# A nanobody against archaeal ribosomal protein eL31

A protein surface that mixes greasy and charged side chains poses a chemical problem: a binder must cover the nonpolar patches without stranding polar groups away from water. The site studied here, on the archaeal large ribosomal subunit protein eL31, was of this kind, with a tryptophan, a proline and several isoleucines lying among polar and charged residues. All structures and outcomes below were computed with a structural model, and remain plausible predictions untested by experiment.

Target sequence: MERVYVIPLRDVKRVPRTIRSPKAIRIVREFMQRHMKSDDIVIDSAVNEKIWERGIQKVPPKIKVKATKEEDGSVLVTLVE

Starting nanobody: QVKLQESGGGLVQPGGSLRLSCASSVPVYSLEATGWYRQAPGKQRELVAGIMSGGNTYYADSVKGRFTISRDDAKNTVFLQMNSLTTEDTAVYYCNAILYSSRQFYSYWGQGTQVTVSS

The two are predicted to dock like this:
């Protein structure tokens, strides 16, 4: 099963910069746990790098991802954009 | 409440290697993220490398291919292997840990360890 989501990340602006990227990753993980009904979320390195990549450490305001639920019940989260 | 202790800094010649260690007072697997920052004199503190609880890593462009972050859950320690050092790597290196507890994020810092790359 595959689904595409656009996940808003603007809530990270409420915390200090050193916390923003870890918080953004948790937002993505918890979003996937709810929408794909799985506790086993595997976030691909491209998603991680997109959230961390900005030279001034700015998290993007949203991220577009593809969620693929595997036969073992795990959800692989890959970058679309 | 999380105490972090860095070690492994020192003086090294260009082209040399150092391995930094950050010992944690709590299990490293329980931390949302851990990482290394550095601050050179007159410059802003910058993220060098990070590792998420799930194992994903991040490296600043200036260190990719030369530095490797890792963790040893049995030792409650995060490492930064620094290879091919240049004088531009001279800085105080700080270990950082991010804890997520009771739906809040907390940030903890070590005291720093000096790395000096000089011929």
């Amino acid at each position: 099963m595959e689904r595409v989501y656009v996940i808003p990340l603007r809530d990270v602006k409420r915390v200090p910069r050193t916390i923003r990227s870890p918080k953004a990753i948790r937002i993505v993980r918890e979003f996937m746990q709810r929408h794909m009904k799985s506790d086993d979320i595997v976030i691909d390195s491209a998603v991680n790098e997109k959230i961390w990549e900005r030279g001034i450490q700015k998290v993007p305001p949203k991220i577009k991802v593809k969620a693929t639920k595997e036969e073992d019940g795990s959800v692989l989260v890959t970058l679309v954009e | 409440q999380v105490k972090l202790q860095e070690s492994g800094g020192g003086l090294v010649q260009p082209g040399g290697s150092l391995r930094l260690s950050c010992a944690s007072s709590v299990p490293v697997y329980s931390l949302e993220a851990t990482g290394w920052y550095r601050q050179a004199p007159g410059k802003q503190r910058e993220l060098v490398a990070g590792i998420m609880s799930g194992g994903n890593t991040y490296y600043a462009d200036s260190v990719k291919g030369r530095f490797t972050i890792s963790r040893d859950d049995a030792k409650n320690t995060v490492f930064l292997q620094m290879n091919s050092l240049t004088t531009e790597d001279t800085a105080v290196y700080y270990c950082n840990a991010i804890l997520y507890s009771s739906r809040q994020f907390y940030s903890y810092w070590g005291q720093g360890t000096q790395v000096t790359v000089s011929s």

Residues are numbered sequentially along each chain, without an antibody numbering scheme. Each variant was made from, and compared with, the best design up to that point, called the working design.

At the outset, the nanobody's CDR2 loop lay against the target's N48 and W52. CDR1 and CDR3 met the helix bearing the target's P22, K23 and R26, while CDR3 and framework residues covered the target's loop at T18 and I19.

## The CDR2 and CDR3 contacts

Together, Y58→V and Y100→H were predicted to make the nanobody bind much less tightly. Y58, in CDR2, had rested on the target's W52, and Y100, in CDR3, on its R26. The variant could not be placed reliably on the target, so its contacts were unknown and the loss could not be assigned to either replacement.

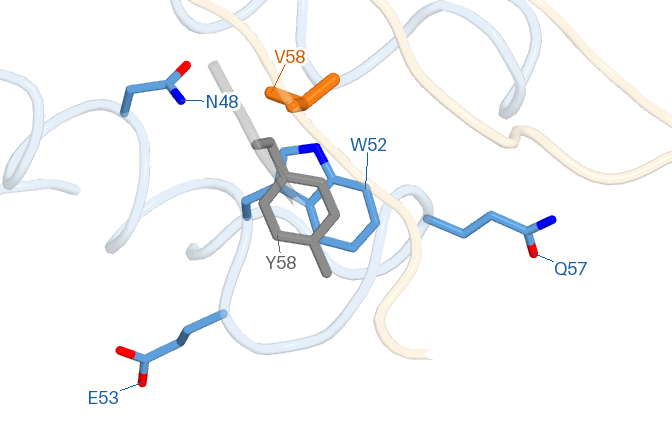
Y58→V near the target's N48, W52, E53 and Q57, with the old side chain gray, the new one orange and target residues blue. Throughout, dashed lines are the polar contacts of just the one model drawn; the text goes by what most predictions agree on, which may be fewer bonds.

The effect of N56→F with S107→G was a tighter predicted hold. In CDR2, N56 had touched the target's N48 and hydrogen-bonded to the backbone of its I43. Phenylalanine gave up that bond but lay against the target's N48, E49 and W52, while glycine in CDR3 all but lost serine's contact with the target's I19. Elsewhere, binder T57 lost a backbone hydrogen bond to the target's N48, Y58 reached the target's G55, and Y100 gained a hydrogen bond to its E30. Broader aromatic packing was a plausible cause, though neither replacement was tested alone. Both entered the working design.

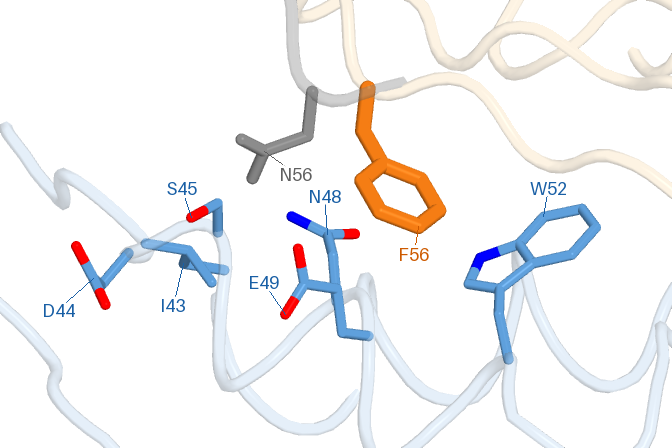
N56→F beside the target's I43, N48, E49 and W52.

The outcome of G107→E was a gain in predicted binding. Where glycine had scarcely reached the target's I19, glutamate packed against it and hydrogen-bonded to the neighboring T18. Its methylene groups and polar tip probably suited this pairing of a nonpolar side chain with a hydroxyl-bearing one. E107 was carried forward.

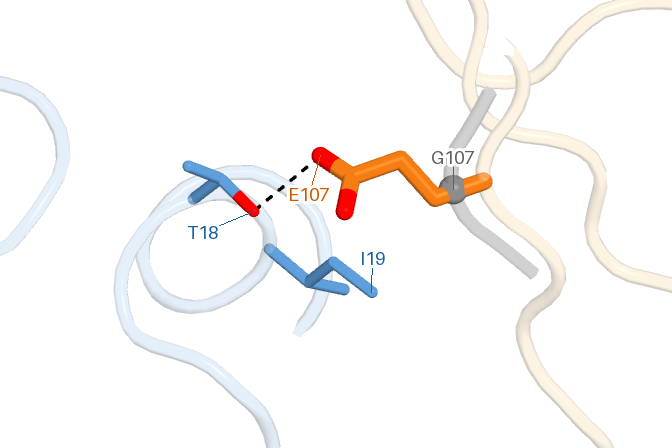
G107→E with the target's T18 and I19.

As for Y58→D with Y100→N, the variant was expected to bind far more loosely. The tyrosines had covered the target's W52 and G55 on one side and its R26 and E30 on the other. Small polar residues presumably could not supply that surface, but no dependable binding geometry emerged to show it.

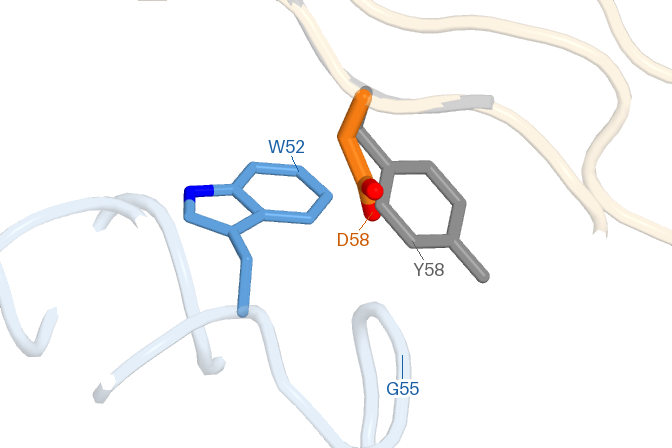
Y58→D, overlaid on the earlier design's pose, near the target's W52 and G55.

Modelled in complex, the T57→R variant seemed about as strong a binder as the working design. Neither side chain at this CDR2 position made a lasting contact with the target, which probably explained the tolerance. T57 was retained.

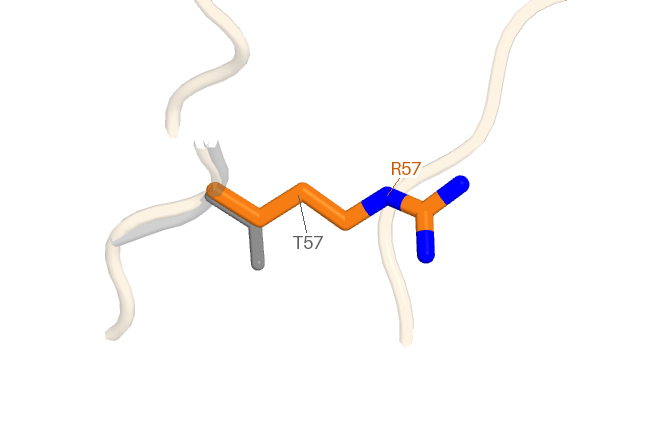
T57→R, with no target residue close enough to be drawn.

## Around the target's P22 and K23

Replacing F105→D greatly weakened predicted binding. The CDR3 phenylalanine had spanned the target's I19, K23 and R26. Aspartate formed a salt bridge with that lysine but abandoned the other two contacts, and binder Y100 lost its hold on the target's E30. Lysine and arginine have long hydrocarbon stems, and covering these along with the isoleucine was apparently worth more than one ion pair.

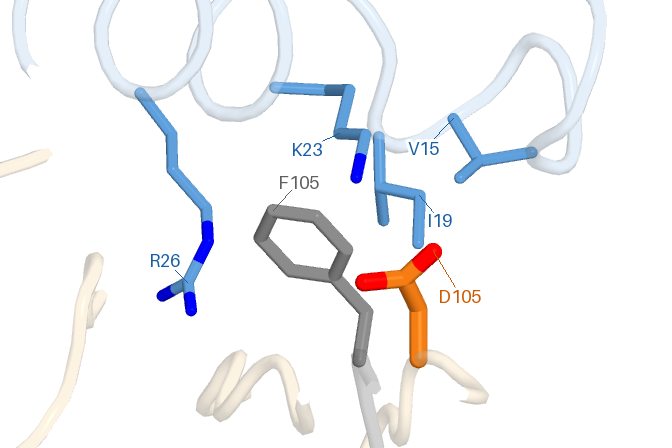
F105→D among the target's V15, I19, K23 and R26.

With M52→T, the computed hold became much looser. This CDR2 methionine had reached the target's P22, I25 and W52 at once, whereas threonine only grazed the tryptophan. A short, branched side chain probably could not fill the space between them.

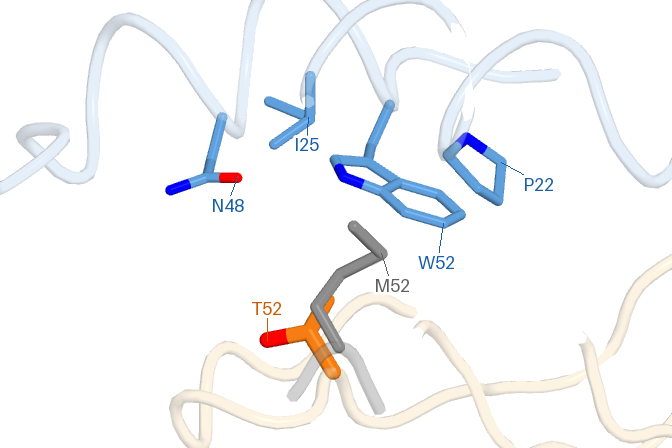
M52→T facing the target's P22, I25 and W52.

Combining M52→I with E107→D resulted in a large loss of predicted binding. Isoleucine kept the target's I25 and W52 but missed its P22, while aspartate preserved both of glutamate's contacts, with the target's T18 and I19. This pointed toward position 52, in agreement with the threonine result, although a cost from shortening E107 could not be excluded.

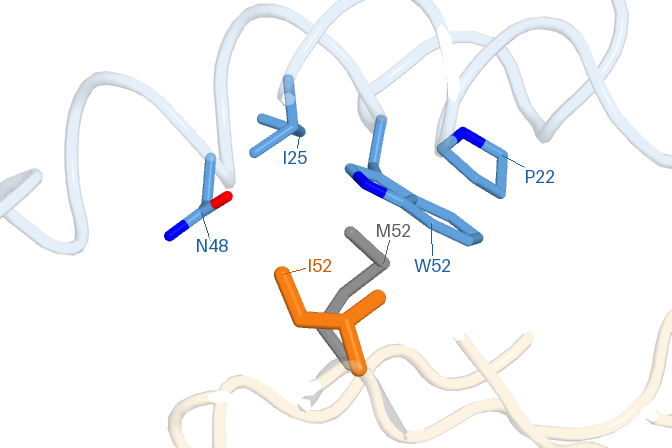
M52→I facing the target's P22, I25 and W52.

## Beside the target's W52

For A33→M, the prediction was tighter binding. The CDR1 alanine had touched the target's P22. Methionine instead extended to the target's W52 and I56, and framework residue L47 regained contact with that tryptophan. A flexible nonpolar chain seemed to enlarge the hydrophobic cluster there. M33 joined the working design.

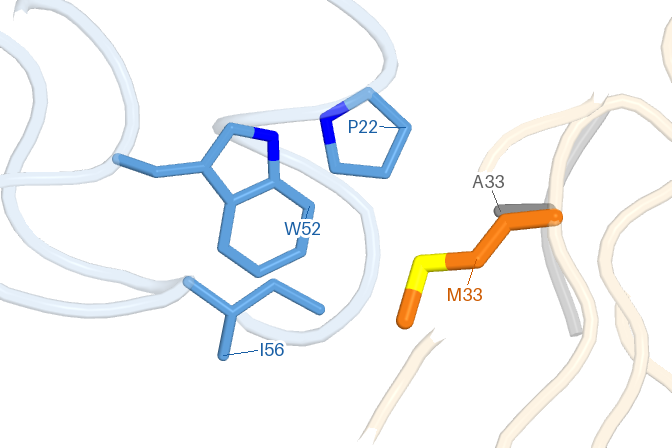
A33→M with the target's P22, W52 and I56.

The Y58→V variant, this time with no accompanying replacement, appeared in the model to be a weaker binder. Valine still touched the target's W52 but fell short of its G55. Nonpolar character alone was apparently insufficient without the reach of the ring, and Y58 was kept.

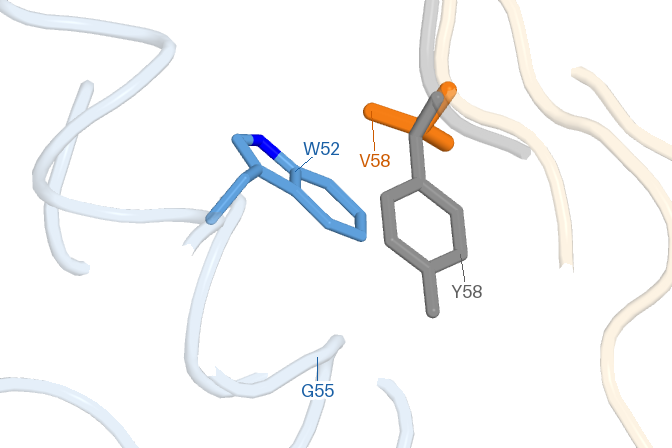
Y58→V beside the target's W52 and G55.

## Across both faces of the site

F105→H was predicted to make the nanobody bind less tightly. Histidine kept the target's I19 and picked up its P16, but left K23 and R26. Binder Y100 shifted toward the target's I19, losing its hydrogen bond to E30, and binder I98 lost the target's P22. The smaller, more polar ring seemed an imperfect substitute, though less costly than aspartate.

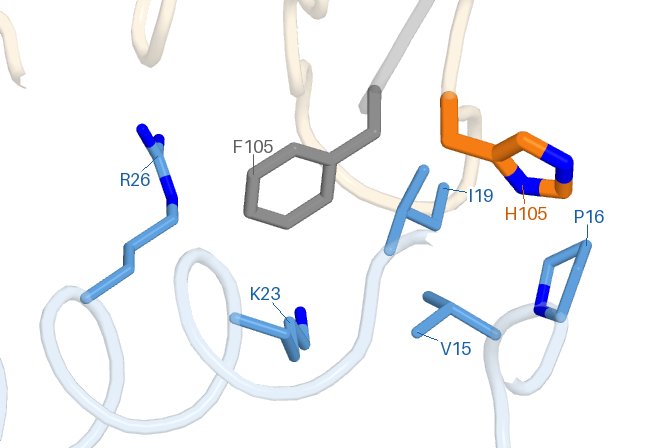
F105→H among the target's P16, I19, K23 and R26.

The effect of M52→W with F56→E was a far looser predicted hold, and the model found no trustworthy complex. Methionine and phenylalanine had both packed against the target's W52. A bulky indole might have crowded the methionine's space, and glutamate might have been repelled by the target's E49, but both explanations remained conjecture.

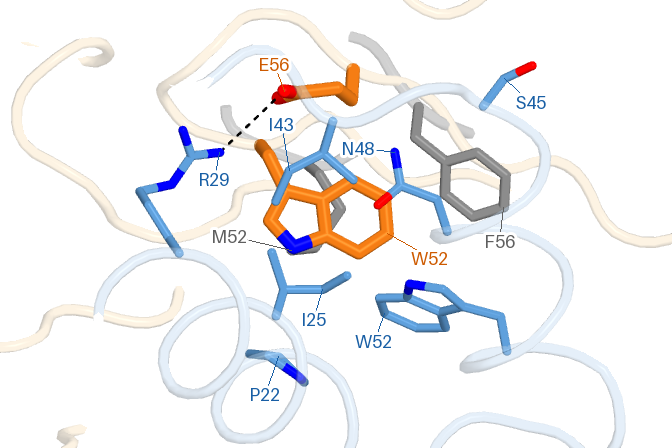
M52→W and F56→E near the target's P22, I25, N48 and W52.

The outcome of Y100→D with F105→Y was a steep fall in predicted binding. Aspartate formed a salt bridge with the target's R26 but lost the hydrogen bond to its E30. Tyrosine at 105 packed against the target's V15, I19 and K23 and hydrogen-bonded to the lysine, yet no longer covered R26. Binder Y37 and I98 also lost the target's T18 and P22, respectively. The new polar bonds apparently did not repay the disrupted packing, whichever replacement was responsible.

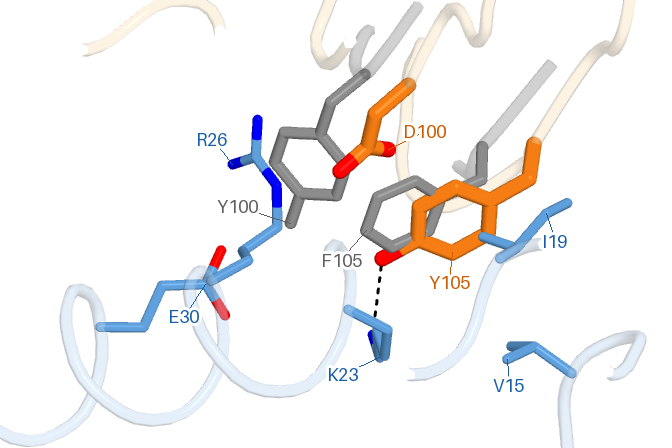
Y100→D and F105→Y with the target's V15, I19, K23, R26 and E30.

As for F56→Q with Y58→N, the variant was expected to bind much more loosely. Glutamine kept only the target's N48, giving up E49 and W52. Asparagine hydrogen-bonded to that same N48 and still touched the target's W52, but lost its G55. Two amides seemed poor substitutes for two rings around the tryptophan.

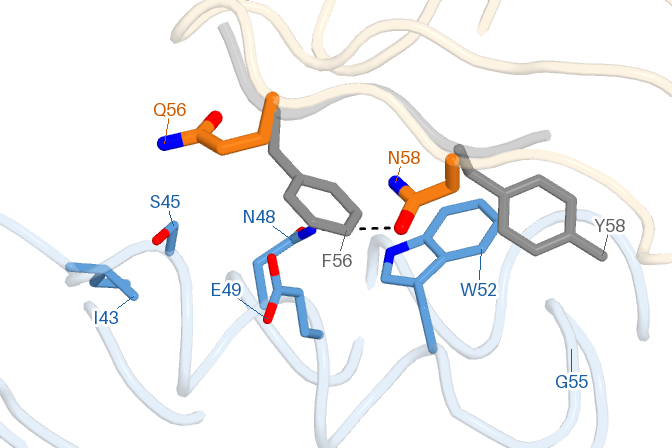
F56→Q and Y58→N near the target's N48, E49, W52 and G55.

## At the target's R26

In the model, the E32→P variant seemed a far weaker binder, with no well-defined position on the target. The CDR1 glutamate had formed a salt bridge with the target's R26. Proline removed that charge and would also have constrained the loop's backbone, so either effect could have been responsible.

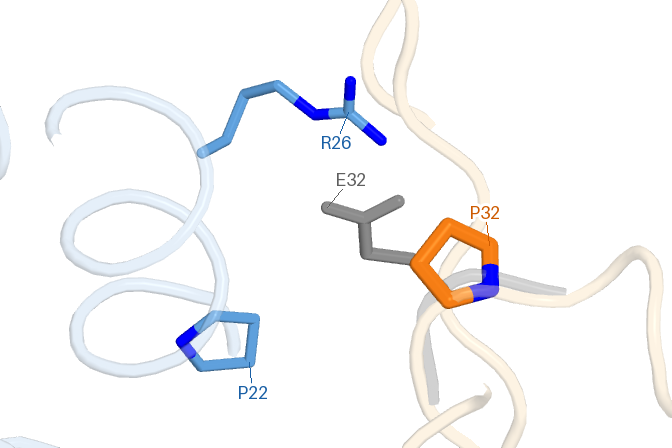
E32→P, overlaid on the earlier design's pose, near the target's P22 and R26.

Y100→W left predicted binding about as it was. Tryptophan still lay against the target's R26, and although the hydrogen bond to its E30 disappeared, binder R103 formed a salt bridge with that residue. A large ring thus seemed adequate, perhaps helped by this compensation. Y100 was retained.

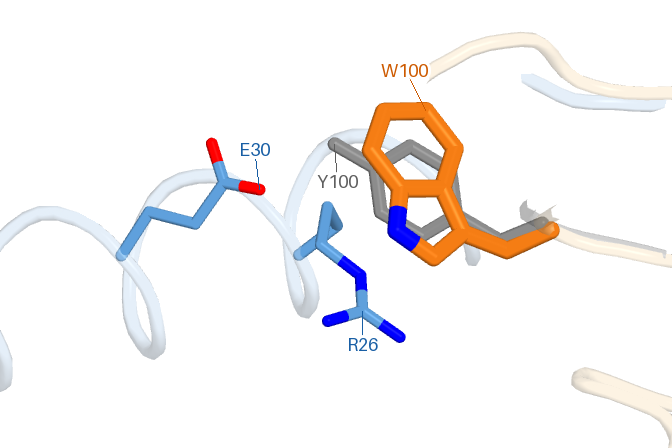
Y100→W with the target's R26 and E30.

## The resulting interface

The best design overall carried A33→M, N56→F and S107→E, the last reached by way of glycine. It was predicted to bind far better than the starting nanobody, and its interface was modelled with confidence.

Final sequence: QVKLQESGGGLVQPGGSLRLSCASSVPVYSLEMTGWYRQAPGKQRELVAGIMSGGFTYYADSVKGRFTISRDDAKNTVFLQMNSLTTEDTAVYYCNAILYSSRQFYEYWGQGTQVTVSS

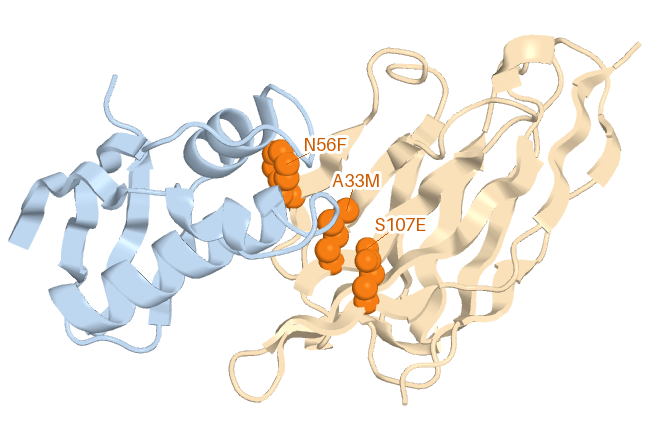
The final complex, with the target pale blue, the binder pale orange and side chains that differ from the start shown as orange spheres.

The predictions favored a nonpolar enclosure for the target's W52, built from binder M33, L47, M52, F56 and Y58. Position 52 did best with a long, unbranched side chain that also reached the target's P22 and I25, and positions 56 and 58 with aromatic rings. Across the site, they favored phenylalanine at binder position 105 over the target's I19, K23 and R26, and tyrosine or tryptophan at 100 against that arginine. Binder Y37 and I98, never varied, added packing at the target's T18, I19 and P22.

The favored polar contacts accompanied this packing: binder E32 paired with the target's R26, and binder E107 with its T18. Position 57 tolerated arginine without benefit. The changes to avoid, by these predictions, were a short or branched residue at 52, proline at 32, and any trade of the interface rings for smaller or more polar side chains, even when it offered a new salt bridge or hydrogen bond.